# Mutating a minibinder against a bacterial DUF4258 protein

The target was a bacterial DUF4258 domain-containing protein, or possibly one domain of it.

Target sequence: MPLEIEFSKHSLLKIDILKSHGIEITKEKIEEIIKTPDKIELGYKERLIAQKVIDEIHVLRVVYESSSEKIYVVTVYPGRRLRYEKD

Starting binder: SPEEEYEIRILISLLKAIQELGMASEESIESFFIFAKAVGAPKAIRAGELAKRLYKNGSRDFNKAISILEQ

Backbone model:
């Protein structure tokens, strides 16, 4: 079944801020990252973190909660590849 | 480093926007702190910790945390 993906209000704000600084992330890109991540980690409060490379120096990290019916995007943030691809 | 300074400018813009739009919440401030930790610079981490402390104490004035980022 297709999952519905819902975004928190502050994740939408962060998308706009990142765009104004030249890191263009669409909702569609975030959905793609959740579906086909480079890796997934367990985060704080049992949230999941999907990660995927987005340019030469950055990955995008997507913090989300998953249930049988819905994915809720808590936040997104860029990270340096050198830090987050250390394996 | 140029990449670090760029990421710090994004943090500044984000915290200013949270303050100006009245969007401070436990979730938005924790989200800010997560990003500050990802940047990793000592001043980013200190600003994130201060923003959490200010919010927890009932403040919605984050100018001290912004000032740390601008140092």
């Amino acid at each position: 079944m297709p999952l519905e993906i819902e975004f928190s209000k502050h994740s939408l704000l962060k998308i706009d801020i990142l765009k104004s600084h030249g890191i263009e992330i669409t909702k569609e890109k975030i959905e793609e990252i959740i579906k086909t991540p480079d890796k997934i980690e367990l985060g704080y409060k049992e949230r999941l973190i999907a990660q995927k490379v987005i340019d030469e120096i950055h990955v995008l990290r997507v913090v989300y909660e998953s249930s049988s019916e819905k994915i809720y995007v808590v936040t997104v943030y860029p990270g340096r590849r050198l830090r987050y691809e250390k394996d | 480093s140029p990449e670090e300074e760029y990421e710090i400018r994004i943090l500044i813009s984000l915290l200013k926007a949270i303050q100006e739009l009245g969007m401070a919440s436990e979730e938005s401030i924790e989200s800010f702190f997560i990003f500050a930790k990802a940047v990793g610079a000592p001043k980013a981490i200190r600003a994130g910790e201060l923003a959490k402390r200010l919010y927890k104490n009932g403040s919605r004035d984050f100018n001290k945390a912004i000032s740390i980022l601008e140092q």

Every structure and binding effect described here was computed rather than measured.

## The second helix and its neighbours

Round 1 tried E27S+S28N, replacing binder residues that both rested against target His10. For this variant, the predicted association was disfavored relative to the starting design, which remained the template. No reliable pose emerged to show why.

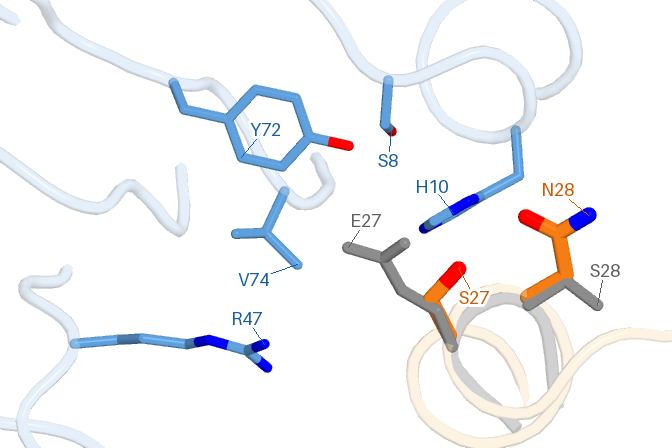
E27S+S28N laid onto the earlier pose near target His10 and Tyr72, with old side chains gray, new ones orange and target residues blue. Dashes in these pictures mark polar contacts in a single prediction; the text follows the consensus of the predictions, so the two can differ.

Round 2 made E27F+E30F, changing the binder glutamate against target His10 and another that grazed target Tyr44. As I read the prediction, this was a loss for binding. The phenylalanines could not be placed with confidence, and neither was kept.

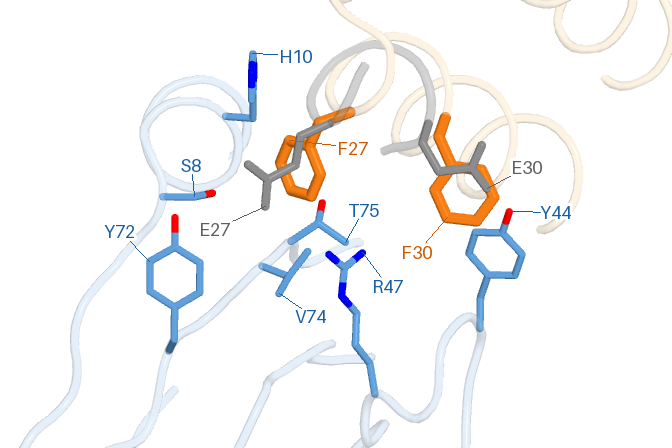
E27F+E30F beside target His10, Tyr44 and Arg47.

Round 3 combined R9H+F35V. Binder Arg9 had only brushed target His21, whereas Phe35 lay against target Tyr77 and Pro78. The computed consequence was weakened binding, so the template stood. Valine may have been too small to replace the ring, but the pose was uncertain and the mutations were never separated.

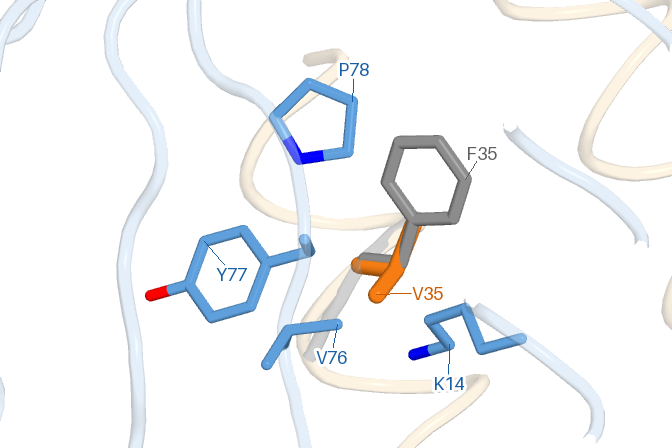
F35V laid onto the earlier pose near target Tyr77 and Pro78.

Round 4 introduced I18Y+E27I+V39E. Binder Ile18 had skimmed target Leu13, Glu27 had met His10, and Val39 had made a backbone hydrogen bond to Arg80. The modelled association was less favorable than the template's, and the set was dropped. Without a dependable pose, I could not assign a cause.

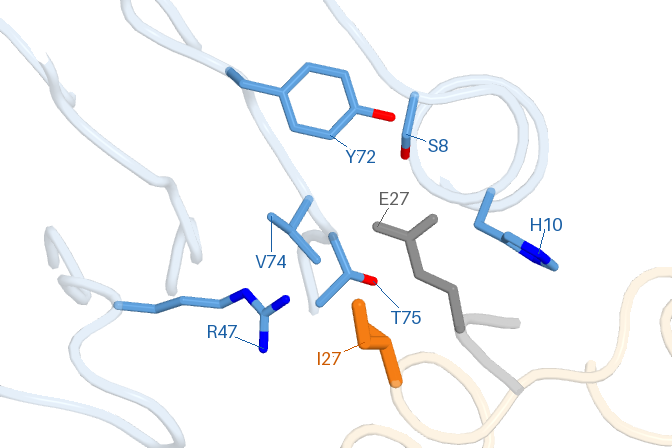
E27I among target His10, Tyr72 and Val74.

Round 5 tested R9Q+E27L+A38M. Binder Arg9 sat at the edge of target His21 and Glu27 against His10, while Ala38 touched Tyr77 and made a backbone hydrogen bond to Arg83. To my eye this was a predicted loss, and it too was discarded. Methionine might have crowded target Tyr77, though the unresolved pose left that a guess.

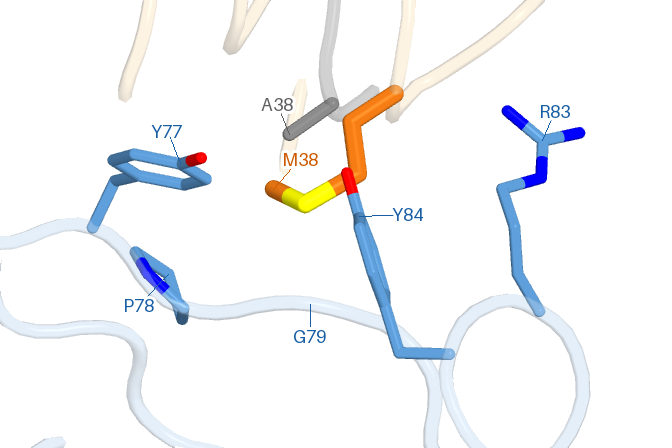
A38M near target Tyr77, Arg83 and Tyr84.

Round 6 paired E30P+G40M, at binder positions in marginal contact with target Tyr44 and Arg83, respectively. The predicted result was preserved binding, and the template stayed. Met40 settled against target Arg83, while Pro30 found no lasting partner. Binder Ser31 lost its hydrogen bonds to target Lys14 and Thr75, and Ala38 its bond to Arg83, so gains and losses may have cancelled.

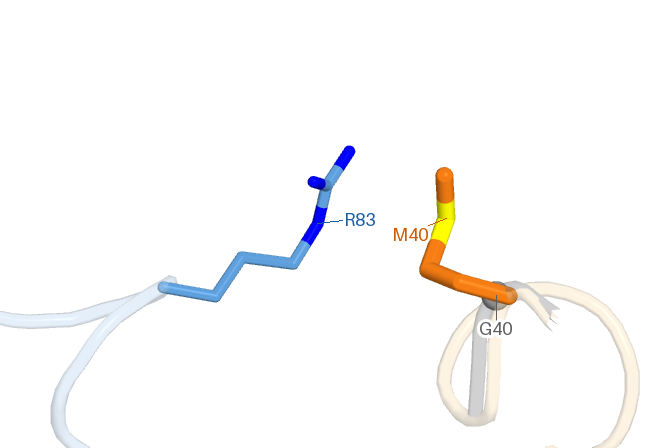
G40M beside target Arg83.

## The first helix and the target's helical face

Round 7 brought L21K+R53S. Binder Leu21 had scarcely reached target Leu13, and Arg53, on the third helix, had no regular contact. Predicted association was favored over the template, and this variant took its place. Lys21 now leaned on target Leu13, and binder Glu30 formed salt bridges with target Lys45 and Arg47, although Lys37 lost its backbone bond to target Arg83. The new packing and charge pairing probably helped, but neither mutation could be credited alone.

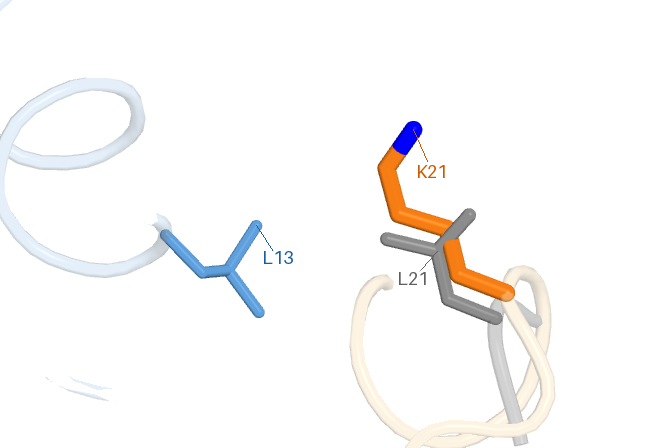
L21K beside target Leu13.

Round 8 applied Y6F+L14Q+I34L. Binder Tyr6 had rested on target His21 and Ile23, hydrogen bonding to the His21 backbone. Binder Leu14 had lightly touched target Leu13, Lys14 and Ile17, and Ile34 had lain against Tyr77. The way I saw it, this was a large predicted gain, and it became the template.

Gln14 hydrogen bonded to target His10 and Lys14 and packed against both, as well as Ile17. Phe6 gave up the hydrogen bond but extended its packing to target His58. Leu34 kept the Tyr77 contact, and binder Glu30 lost its bridge to Arg47. I suspected that giving the target's histidine and lysine a polar partner mattered, though the gain belonged to the whole set.

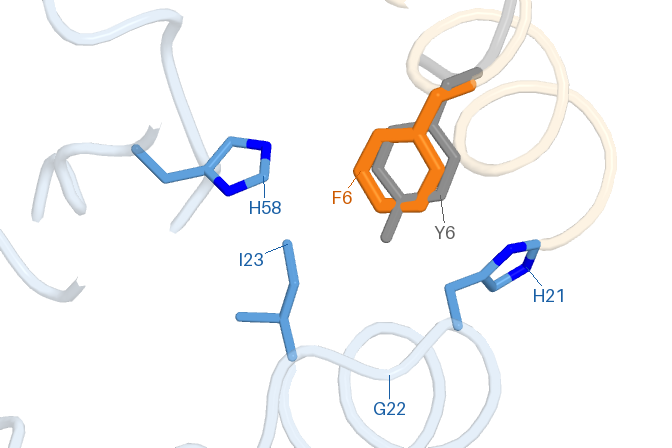
Y6F among target His21, Ile23 and His58.

Round 9 tried I10K+L34V, where binder Ile10 had nestled against target Leu18 and His21, and Leu34 against Tyr77. The computed consequence was greatly weakened binding, and both mutations were left behind. There was no trustworthy pose. Putting a charge against target Leu18 was plausibly costly, and the shorter valine may have contributed.

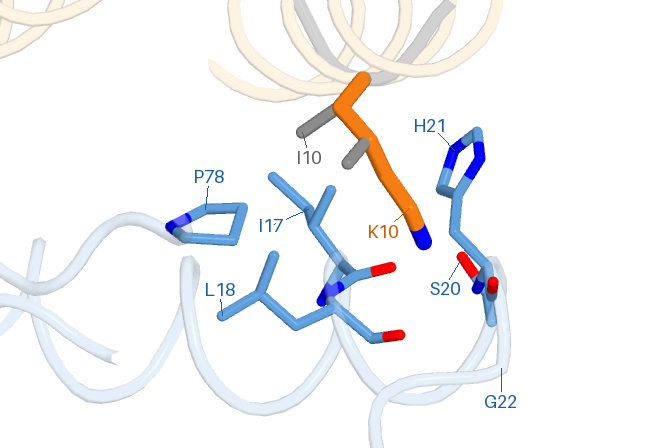
I10K laid onto the earlier pose near target Ile17, Leu18 and His21.

Round 10 made S1D+Q14E. Binder Ser1 had just reached target Arg80, and Gln14 had hydrogen bonded to His10 and Lys14. The modelled association was more favorable than the template's, and both mutations were carried forward. Asp1 formed a salt bridge with target Arg80, and Glu14 formed one with Lys14 while keeping its packing and its bond to His10. Binder Glu3 also gained a hydrogen bond to target His58, and Glu27 a contact with Tyr72. Matching acids to basic target residues seemed the likely benefit.

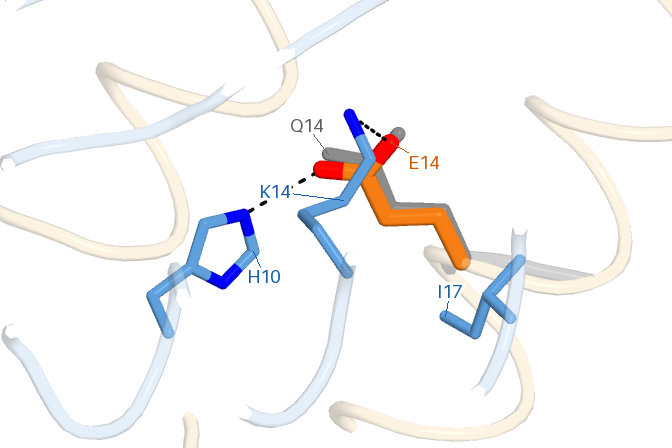
Q14E beside target His10, Lys14 and Ile17.

## Along the target's strands

Round 11 combined A17I+E30W. In the template, binder Ala17 touched target Leu13, and Glu30 once more bridged both Lys45 and Arg47. I read the prediction as a non-event for binding, and the template was unchanged. Ile17 reached target Leu13 and Ile17, Trp30 lay across target Arg47, Val63 and Val74, and binder Glu27 and Leu34 gained packing. The added nonpolar contact may simply have repaid the lost salt bridges.

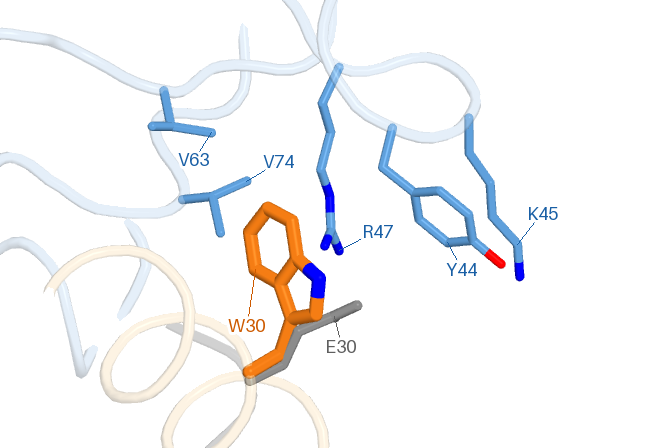
E30W among target Lys45, Arg47, Val63 and Val74.

Round 12 tested E27T+N63S. Binder Glu27 by then packed against and hydrogen bonded to target Tyr72, while Asn63 had no consistent partner. The predicted effect was preserved binding, and neither mutation was adopted. Thr27 only grazed target Val74, and Ser63 stayed uninvolved. Binder Glu7 gained a salt bridge to target Arg83, and Leu34 met Tyr44 and Tyr77, perhaps in compensation. Glu27 thus looked dispensable here, although earlier variants replacing it had fared worse.

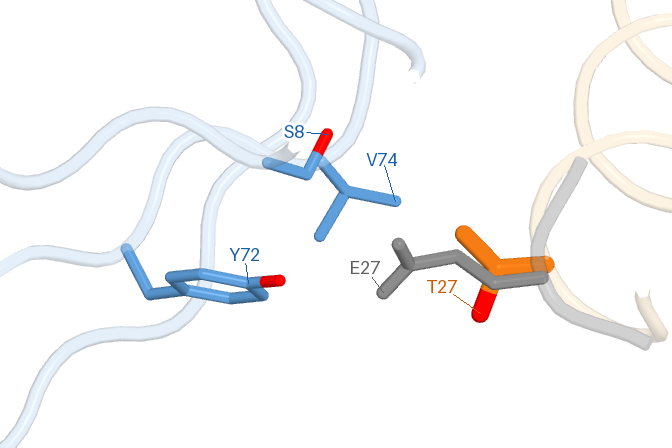
E27T near target Ser8, Tyr72 and Val74.

Round 13 introduced I12T+S31A+F33L. Of these binder residues, only Ser31 steadily engaged the target, at His10 and Thr75. Computed association was on par with the template, which was retained. Ala31 held the same contacts, suggesting that the hydroxyl was unnecessary. Thr12 and Leu33 stayed off the interface, and binder Leu34 picked up target Val63.

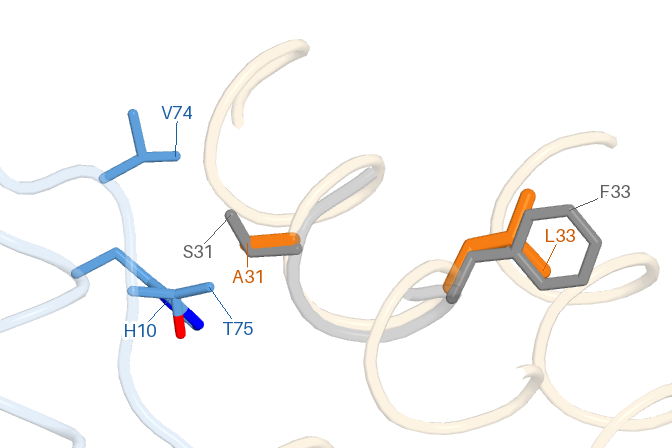
S31A+F33L with target His10, Val74 and Thr75.

## Around target Arg80 and His10

Round 14 exchanged acids with D1E+E7D. Binder Asp1 had bridged to target Arg80, and Glu7 had brushed Gly79 and Arg80. In my reading this was a predicted loss, so the template held. Glu1 made no stable contact, Asp7 hardly reached target Arg80, and binder Glu3 lost its hydrogen bond to target His58. Since charge was unchanged, side-chain length and geometry probably mattered.

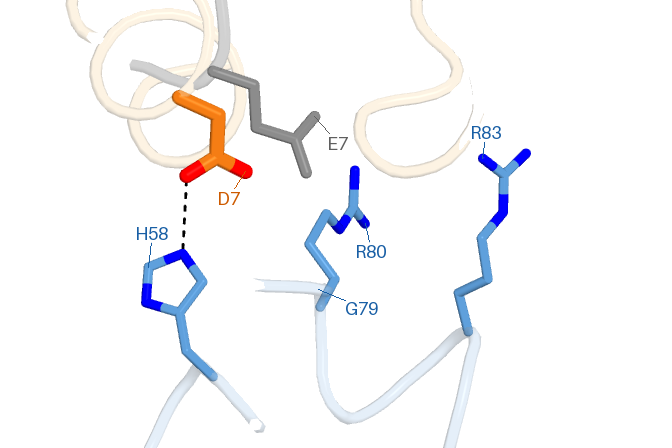
E7D near target His58, Gly79 and Arg80.

Round 15 tried S31A+K52F+D61N. Binder Ser31 sat against target His10 and Thr75, while Lys52 and Asp61 lacked steady contacts. The modelled consequence was preserved binding, and nothing was carried forward. Ala31 again matched the serine's packing and the other new residues stayed disengaged, which likely explained the tie.

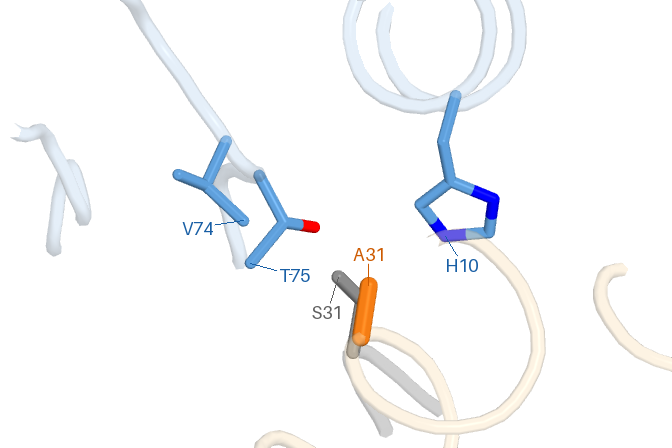
S31A beside target His10, Val74 and Thr75.

Round 16 applied E14L+L34I+K56R. Binder Glu14 had bonded to target His10 and Lys14, Leu34 by then only skimmed Arg47, and Lys56 had no persistent contact. Predicted association was strongly disfavored relative to the template, and the set was rejected. Leu14 packed against target His10, Leu13 and Lys14, Ile34 met Tyr77, and Arg56 stayed clear. Losing the hydrogen bond and salt bridge seemed the likeliest cause, mirroring round 8, though position 34 changed both times too.

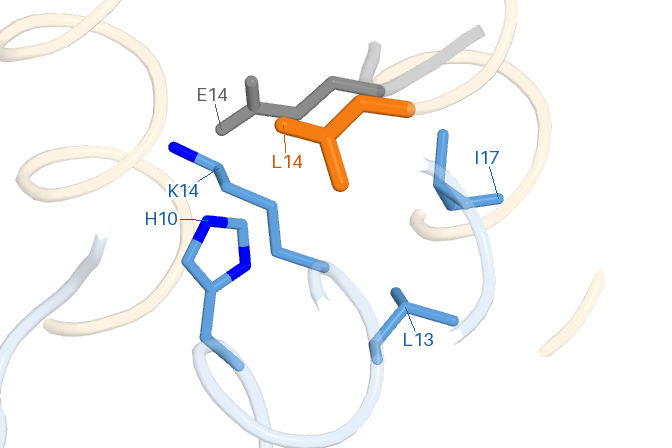
E14L among target His10, Leu13, Lys14 and Ile17.

## The whole interface

The best design came from round 10 and was predicted to bind far better than the start, from which it differed by S1D+Y6F+L14E+L21K+I34L+R53S.

Final binder: DPEEEFEIRILISELKAIQEKGMASEESIESFFLFAKAVGAPKAIRAGELAKSLYKNGSRDFNKAISILEQ

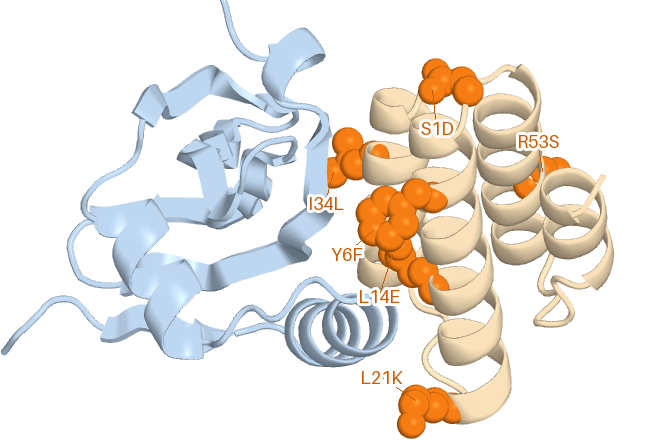
The final complex, with the target pale blue, the binder pale orange and side chains that differ from the start as orange spheres.

The predictions favored a binder that combined nonpolar packing with well-placed acids. The packing came from binder Phe6 and Ile10 around target His21, from Ala17, Lys21 and Met23 against target Leu13, and from Phe35 and Ala38 against target Tyr77. Binder position 14 did best with a polar side chain, preferably glutamate, facing target His10 and Lys14. Binder Asp1 complemented target Arg80, Glu3 bonded to His58, and Glu30 paired with Lys45 and Arg47, although tryptophan was tolerated there. Serine or alanine served at position 31.

The predictions argued against leucine at binder position 14, lysine at 10, valine at 35, and swapping the lengths of the acids at 1 and 7, with the caution that each was judged alongside other mutations.